User: The target is the DUF2634 domain-containing protein from Harryflintia acetispora.

Target sequence: MDSKLKNGDHARDARGLSIPLDADGLLIQNAMIRLMVKKGSFPLNRELGSLLWRLPRDTAGANALVSGYVQEALGPLRGVQVDGASCAYAGDRLTVHVSLTLRESKKTVELGVAL

Starting nanobody, numbered sequentially: QVQLQESGGGLVQAGGSLRLSCAASGGALSDYDMAWFRQAPGKAREFAAGISHDGDFIDYEDSVKGRFTISRDNAKNTMYLQMNSLKPEDTAVYYCAAVRGDEDFTVFYEGYFAYWGKGTQVTVSS

Computed backbone of the complex, before any changes:
């Protein structure tokens, strides 16, 4: 166990996943992909992804649309319930905050996606 | 390889305050998303507070929001948790944890964290 972590700080992939994921972790990874990928950008699955890249860059306009875009992106993912979504600037990037409940384990998870 | 050491736990009366520290060695904390998790007696370990590697995304578990403040001091390579208005239900072992940060996303999920401290006990008496 510890010897595999001695590969330095690069023990995880580009999305920060350094160890095998359990079922909850795989659901979270799937949710993140669906939020971060532009909807329609994969020819083999045009429904994969989100419209978050189309959010207006003013906070009020973004907050008016974000819940609908998040629910559309995550609706196909049966294992999660979207509890809420909002936008705020974090530094100079508009950041989408998403709260999820993992249906089987009942755990809640907070996600941040910077646009 | 990052190593994490918590300190600052102890016994405090309800309504009191404590500040926990998480000192890191073997890596710069500015590269890591950091979080505090806590485990109350007989319960699963749960997220309490988190801060992204650049400090731009901060989140708290609902029951501590407004009472706890997470921060980091990159010059001292240390993360802090200021805990105010403590309640008996805050009694737990508190663990600091780290995972290499990403520019585009932050997730505070126990299974994503690669490095863990040994924990520090906080006990809040009524």
């Amino acid at each position: 166990m510890d010897s595999k972590l001695k590969n330095g700080d690069h023990a995880r992939d580009a999305r920060g996943l350094s160890i095998p994921l359990d079922a909850d972790g795989l659901l979270i990874q799937n949710a993140m992909i669906r939020l971060m990928v532009k909807k329609g950008s994969f020819p083999l699955n045009r429904e994969l992804g989100s419209l978050l890249w189309r959010l207006p860059r003013d906070t009020a306009g973004a907050n008016a649309l974000v819940s609908g875009y998040v629910q559309e992106a995550l609706g196909p993912l049966r294992g999660v319930q979207v509890d809420g979504a909002s936008c705020a600037y974090a530094g100079d990037r508009l950041t989408v905050h998403v709260s999820l409940t993992l249906r089987e384990s009942k755990k809640t998870v907070e996600l941040g996606v910077a646009l | 390889q990052v190593q994490l050491q918590e300190s600052g736990g102890g016994l405090v009366q309800a309504g009191g305050s404590l500040r926990l520290s998480c000192a890191a060695s073997g890596g710069a904390l500015s590269d890591y998303d950091m979080a505090w998790f806590r485990q109350a007696p007989g319960k699963a370990r749960e997220f309490a507070a988190g801060i992204s590697h650049d400090g731009d995304f901060i989140d708290y578990e609902d029951s501590v929001k407004g009472r706890f403040t997470i921060s980091r001091d990159n010059a001292k390579n240390t993360m802090y948790l200021q805990m105010n208005s403590l309640k008996p239900e805050d009694t737990a072992v508190y663990y600091c944890a780290a995972v290499r940060g990403d520019e585009d996303f932050t997730v505070f999920y126990e299974g994503y964290f690669a490095y863990w401290g040994k924990g520090t006990q906080v006990t809040v008496s009524s």

Advisor: All structures and outcomes here are computed, and none has been confirmed by experiment.

User: What happens with isoleucine in place of the binder's Asp56, in CDR2, and leucine in place of Phe105, in CDR3?

Advisor: This candidate ranks better and becomes the incumbent. Ile56 rests against the target's Ala90, as the aspartate does, and Leu105 keeps the phenylalanine's partners, the target's helical Met32 and Met36. Both put flexible or branched hydrocarbon against nonpolar surfaces, but the contacts don't reveal which mutation matters.

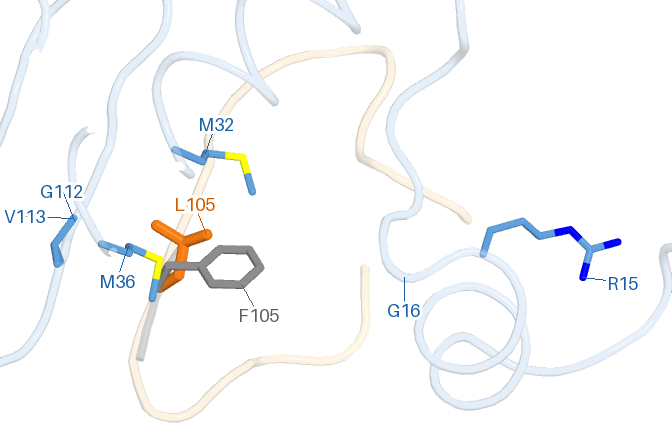
Leucine in place of Phe105 near Met32 and Met36, with the old side chain gray, the new one orange and target residues blue. Throughout, dashed lines are the polar contacts of just the one model drawn; some don't hold up in repeat predictions, and the text doesn't count them.

User: What about glycine in place of the new Ile56?

Advisor: It is predicted to be harmless, with no gain, so Ile56 stays. Without a side chain, the position only grazes the target's Ala90, which suggests that this packing contributes little.

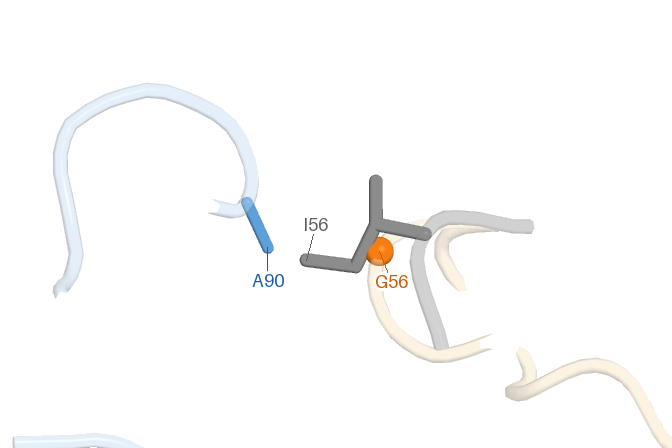
Glycine in place of Ile56, beside the target's Ala90.

User: And serine in place of Asp59, in CDR2?

Advisor: The mutation is predicted to be helpful and joins the incumbent. Asp59 hydrogen-bonds to the target's His97 but holds a negative charge close to the target's Glu110. Serine keeps the His97 bond and adds one to that glutamate. The gain probably comes from exchanging repulsion for a small, neutral hydrogen-bond donor.

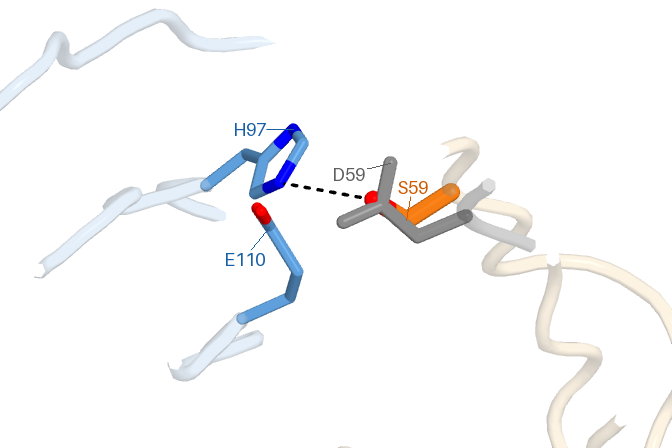
Serine in place of Asp59, with the target's His97 and Glu110.

User: How does tyrosine in place of Phe108, in CDR3, fare?

Advisor: It ranks about level, and Phe108 is retained. Either ring lies against the target's Glu110, and the hydrogen bond to that residue joins the two backbones, so it needs no hydroxyl. Nearby, the binder's Phe57 trades the target's Thr95 for Glu110, framework Phe47 leaves that glutamate, and Ser59 loses its bond to the target's His97, all without net effect.

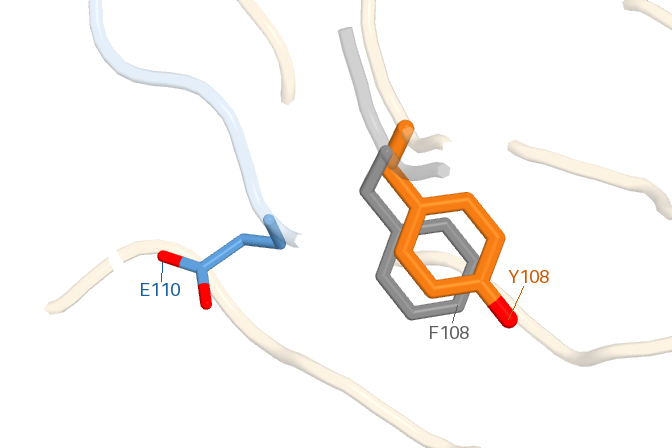
Tyrosine in place of Phe108, against the target's Glu110.

User: Suppose CDR3 has asparagine in place of Thr106 and glutamine in place of the binder's own Glu110?

Advisor: The pair ranks worse and is dropped. Asn106 preserves the backbone hydrogen bond to the target's Gly112, but Gln110 gives up the glutamate's salt bridge to the target's Lys107 and hardly reaches it. Losing that charge pair is a plausible cause. So is losing threonine, whose branched side chain favors an extended strand.

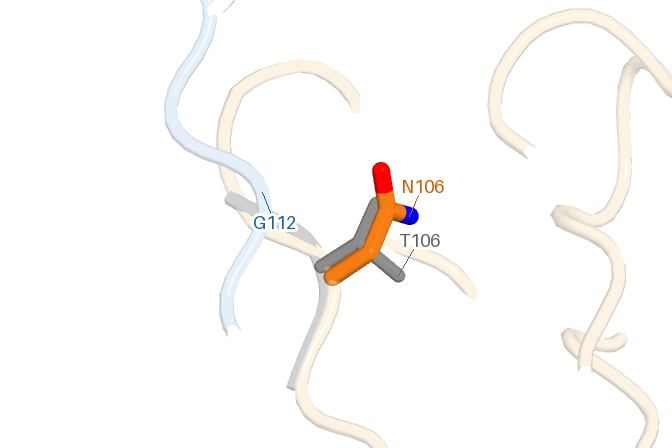
Asparagine in place of Thr106, next to the target's Gly112.

User: What of proline in place of Arg100 and glycine in place of Asp102, both in CDR3?

Advisor: Together they are predicted to be harmless, leaving the incumbent as it is. Before and after, position 100 only brushes the target's Leu17, and position 102 its Arg15. The binder's Phe57 loses contact with the target's Thr95, and Glu103 loses a backbone hydrogen bond to the target's Arg93. This stretch seems peripheral enough to tolerate very different residues.

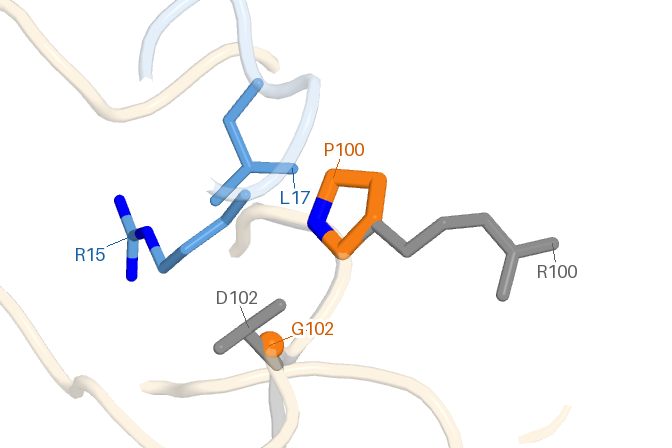
Proline in place of Arg100 and glycine in place of Asp102, near the target's Leu17 and Arg15.

User: What does valine in place of Phe57, in CDR2, do?

Advisor: It ranks far worse, so Phe57 stays. The phenyl ring spreads across the target's Thr95, His97, Leu111 and Gly112, whereas valine just skims Thr95. Glycine leaves room on a strand's surface for a flat ring, and valine is probably too short to fill it.

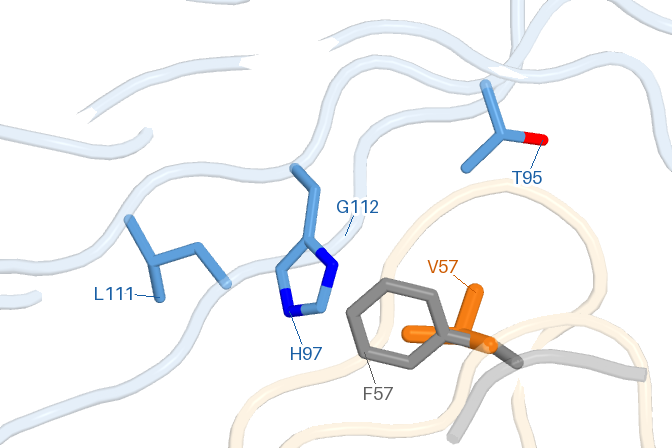
Valine in place of Phe57, with the target's Thr95, His97, Leu111 and Gly112.

User: And phenylalanine in place of Gly111, in CDR3?

Advisor: This mutation is predicted to be harmful and is not kept. The ring packs against the target's Pro20, which glycine scarcely touches, while the binder's Phe57 loses the target's Thr95. The contacts don't readily explain the decline. The loop may need glycine's small size or backbone freedom more than extra packing.

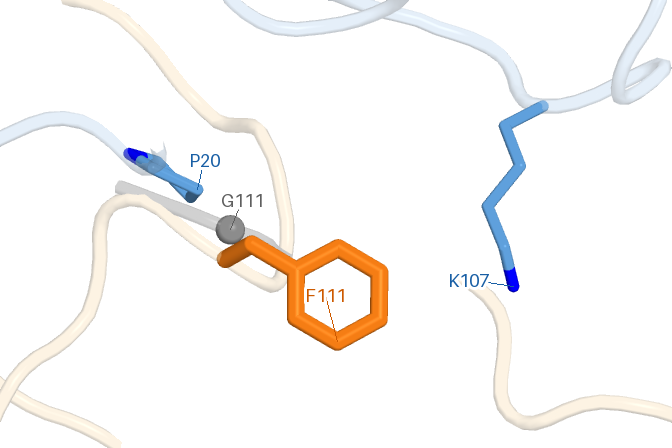
Phenylalanine in place of Gly111, near the target's Pro20 and Lys107.

User: What if valine in place of Phe57 comes with asparagine in place of Asp102?

Advisor: The candidate ranks worse, and the incumbent holds. Val57 again forfeits the ring's broad contact and only skims the target's Thr95. Asn102 settles against the target's Leu17, where the aspartate merely brushes Arg15. That may soften the loss, which is smaller than with valine alone, but it doesn't replace the ring.

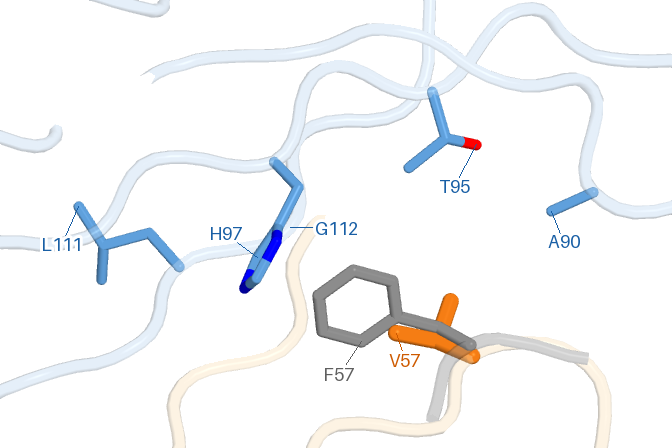
Valine in place of Phe57, with the target's Ala90, Thr95, His97, Leu111 and Gly112.

User: How about glycine in place of Phe113, in CDR3?

Advisor: It is predicted to be very harmful and is discarded. Neither residue makes a lasting contact with the target, yet the binder shifts position. Its Phe57 comes off the target's Leu111, Ser59 stops packing against the target's Glu110, and Asp102 moves onto the target's Arg15. The likely reading is that Phe113 braces CDR3 from within the nanobody.

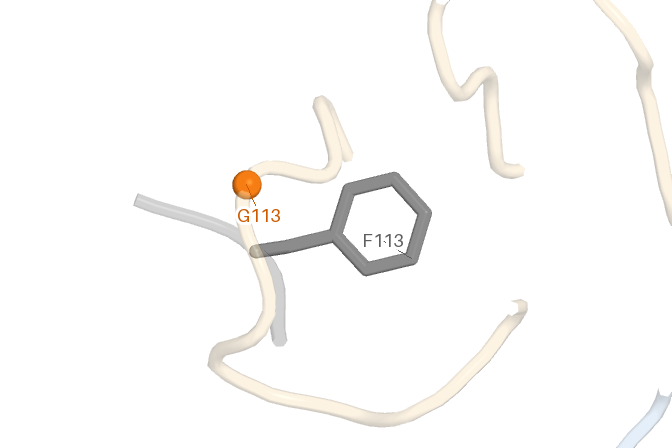
Glycine in place of Phe113, with no target residue close enough to be drawn.

User: What comes of histidine in place of Thr106 and lysine in place of Val107, both in CDR3?

Advisor: The candidate ranks far worse, and neither mutation is kept. His106 retains the backbone bond to the target's Gly112. The binder's new Lys107 touches the target's Leu111, as valine does, and also Met32, bringing a charge into nonpolar surroundings. Meanwhile Phe57 loses the target's Leu111 and Ser59 its packing on the target's Glu110. Burying lysine could be costly, though histidine may share the blame.

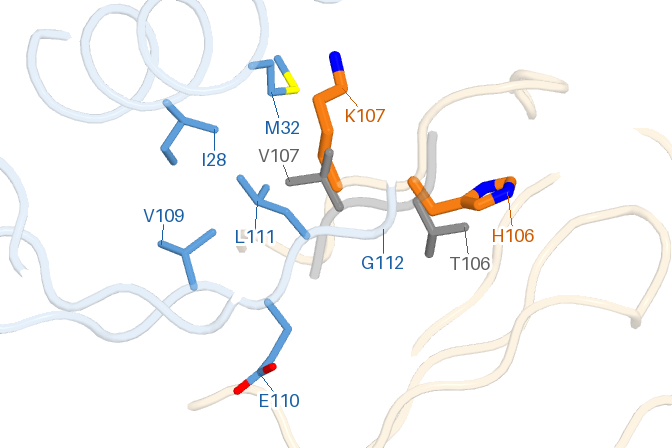
Lysine in place of Val107 and histidine in place of Thr106, near the target's Met32, Leu111 and Gly112.

User: And leucine in place of Phe57?

Advisor: Leucine ranks worse and is set aside. It makes only glancing contact with the target's Thr95 and Gly112, losing His97 and Leu111. The penalty is milder than for valine alone, consistent with its longer reach, but hydrophobicity is apparently not enough without the ring's size and flatness.

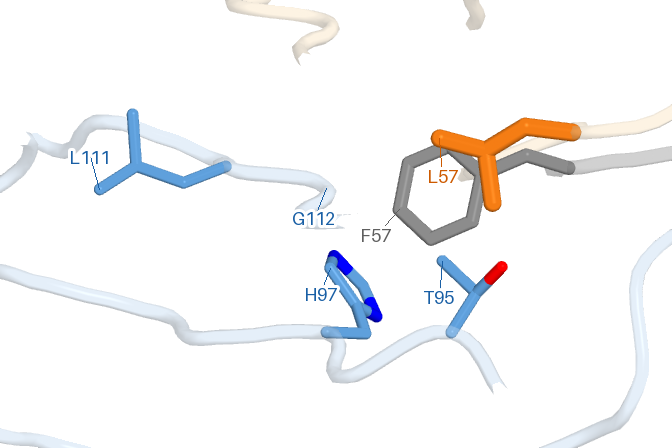
Leucine in place of Phe57, with the target's Thr95, His97, Leu111 and Gly112.

User: What about aspartate in place of Ser59, plus aspartate in place of the binder's Ala114, in CDR3?

Advisor: The combination is predicted to be harmful, so the incumbent stands. Asp59 loses serine's hydrogen bonds to the target's His97 and Glu110 and restores the like-charge encounter with that glutamate. Asp114 gives up a faint touch on the target's Gly8, and the binder's Tyr112 leaves the target's Ile19. The result fits the earlier preference for serine, although Asp114 may contribute.

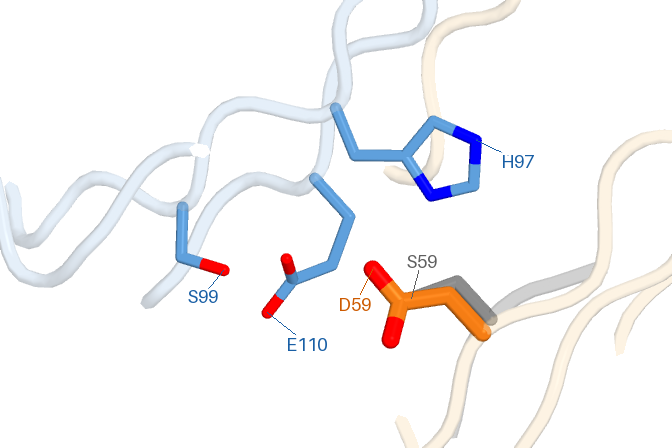
Aspartate in place of Ser59, near the target's His97, Ser99 and Glu110.

User: How do lysine in place of Gly111 and phenylalanine in place of Tyr112 do in CDR3?

Advisor: They rank worse and are not carried forward. Lys111 trades glycine's slight touch on the target's Pro20 for a salt bridge to its Asp22. Phe112 keeps the target's Ile28 but exchanges Ile19 and Met32 for Leu17, Leu21 and Gly25. In CDR2, Phe57 loses the target's Thr95 and Ser59 its bond to His97. The new contacts look attractive and don't explain the result, but replacing Gly111 may again disturb the loop.

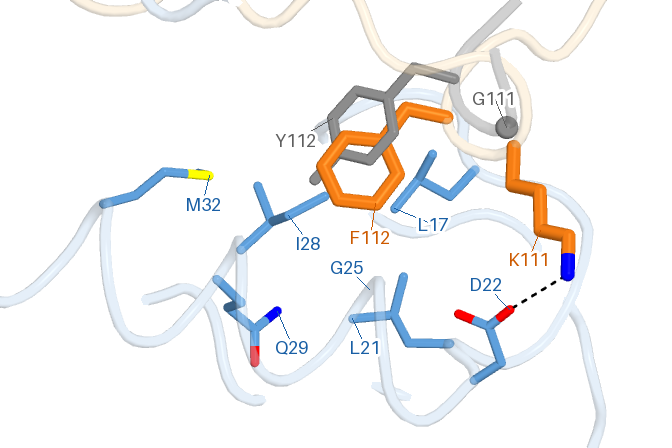
Phenylalanine in place of Tyr112 and lysine in place of Gly111, near the target's Leu17, Leu21, Asp22 and Ile28.

User: And phenylalanine in place of Gly111 together with leucine in place of Phe113?

Advisor: This candidate ranks far worse and is rejected. The original residues touch the target faintly or not steadily at all, and the variant has no reliably predicted placement, so its contacts can't be read. The drop exceeds that for Phe111 alone, suggesting that leucine cannot take over the supporting role of Phe113.

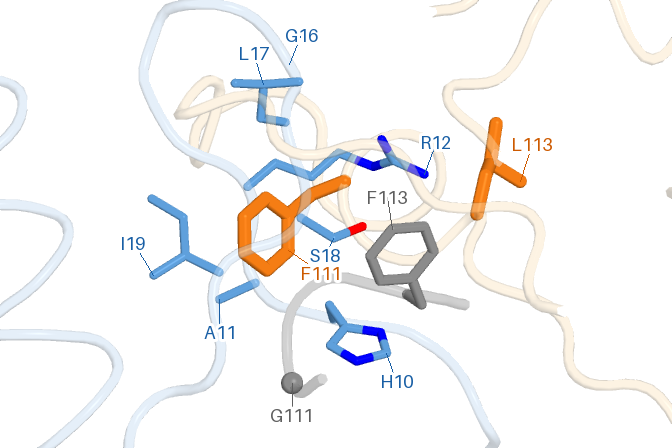
Phenylalanine in place of Gly111 and leucine in place of Phe113, laid onto the incumbent's pose near the target's Leu17, Ser18 and Ile19.

User: What happens with tyrosine in place of Leu105 and phenylalanine in place of Tyr109, both in CDR3?

Advisor: The pair is predicted to be helpful, making this the new incumbent. Tyr105 covers the target's Met32 and Met36, as leucine does, and aromatic rings pair well with methionine. Phe109 turns the tyrosine's hydrogen bond with the target's Asp24 into packing, keeps the target's Ile28, Lys107 and Val109, and adds Leu102. The binder's Phe57 loses the target's Thr95, and Ser59 its bond to His97. A snugger nonpolar fit may explain the gain, but neither mutation is tested alone.

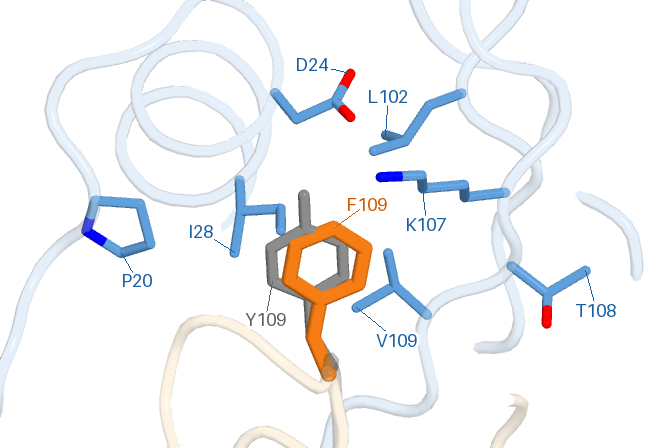
Phenylalanine in place of Tyr109, among the target's Asp24, Ile28, Leu102, Lys107 and Val109.

User: What about asparagine in place of Asp102 and valine in place of Tyr112?

Advisor: The ranking is essentially unchanged, and so is the incumbent. Asn102 loses the aspartate's light touch on the target's Arg15. Tyr112 lies against the target's Pro20 and Ile28, while valine only grazes Ser18 and Pro20. The ring therefore seems dispensable in this setting.

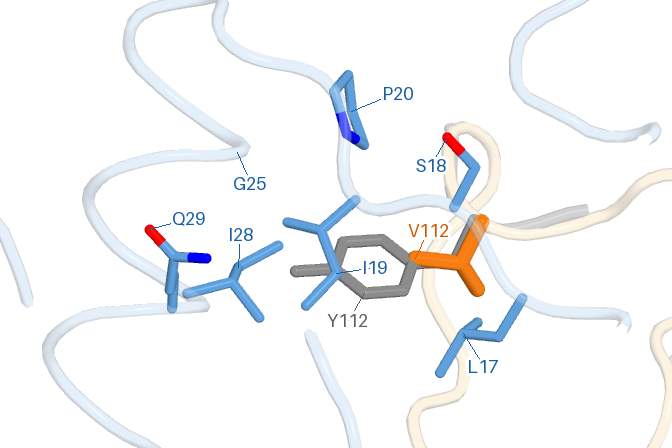
Valine in place of Tyr112, near the target's Ser18, Pro20 and Ile28.

User: And glutamate in place of Asp102?

Advisor: It is predicted to be harmless but no improvement, so Asp102 remains. The longer acid still hardly touches the target's Arg15 and forms no salt bridge. The binder's Glu103 loses its backbone hydrogen bond to the target's Arg93, again at no evident cost.

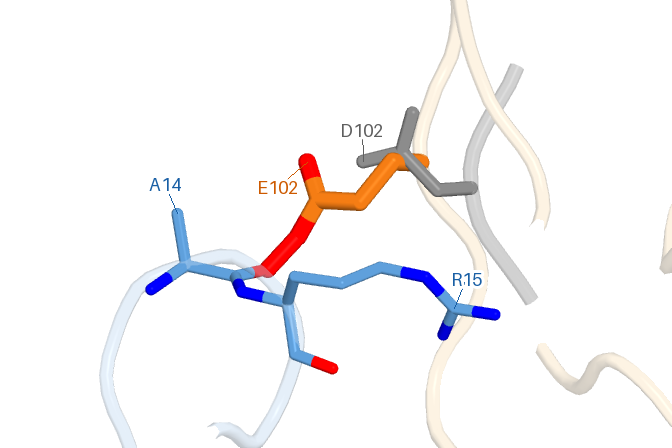
Glutamate in place of Asp102, beside the target's Ala14 and Arg15.

User: Which design comes out best, and what does this target want from a binder?

Advisor: The best carries Ile56, Ser59, Tyr105 and Phe109. It ranks far better than the start, and its interface is predicted with confidence.

Final sequence: QVQLQESGGGLVQAGGSLRLSCAASGGALSDYDMAWFRQAPGKAREFAAGISHDGIFISYEDSVKGRFTISRDNAKNTMYLQMNSLKPEDTAVYYCAAVRGDEDYTVFFEGYFAYWGKGTQVTVSS

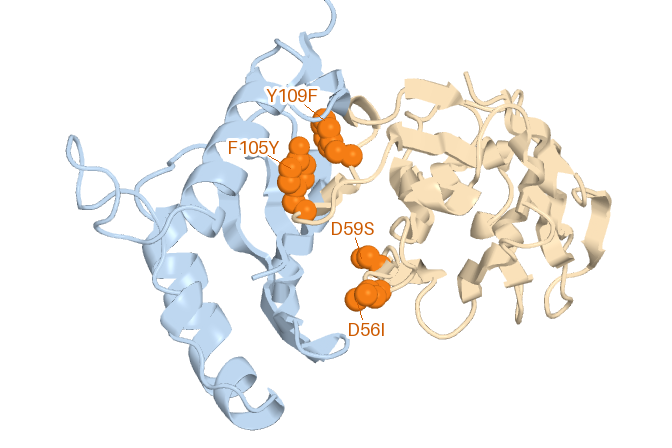
The whole final complex, with the target pale blue, the binder pale orange and side chains that differ from the start as orange spheres.

The predictions favor a CDR3 that runs along the target's terminal strand, with the binder's Asp104, Thr106 and Phe108 bonding backbone to backbone with the target's Ala114, Gly112 and Glu110. Asp104 also forms a salt bridge with the target's Arg93. Between those residues and just beyond, largely nonpolar side chains fit: Tyr105 on the target's Met32 and Met36, Val107 on its Met32 and Leu111, and Phe109 among its Ile28, Leu102 and Val109.

In CDR2, they favor an aromatic ring at 57, over the target's His97, Leu111 and Gly112, and a small, neutral hydrogen-bond donor at 59, facing the target's Glu110. The binder's Gly111 and Phe113 are worth keeping, probably for loop shape. Its positions 56, 100, 102 and 112 look more forgiving, and 108 accepts either phenylalanine or tyrosine.

The predictions argue against a smaller aliphatic residue at binder position 57, an acid at 59, bulk at 111 and loss of the ring at 113. More tentatively, since these mutations appear only in pairs, they disfavor replacing the binder's Thr106, putting lysine at 107 or neutralizing its Glu110.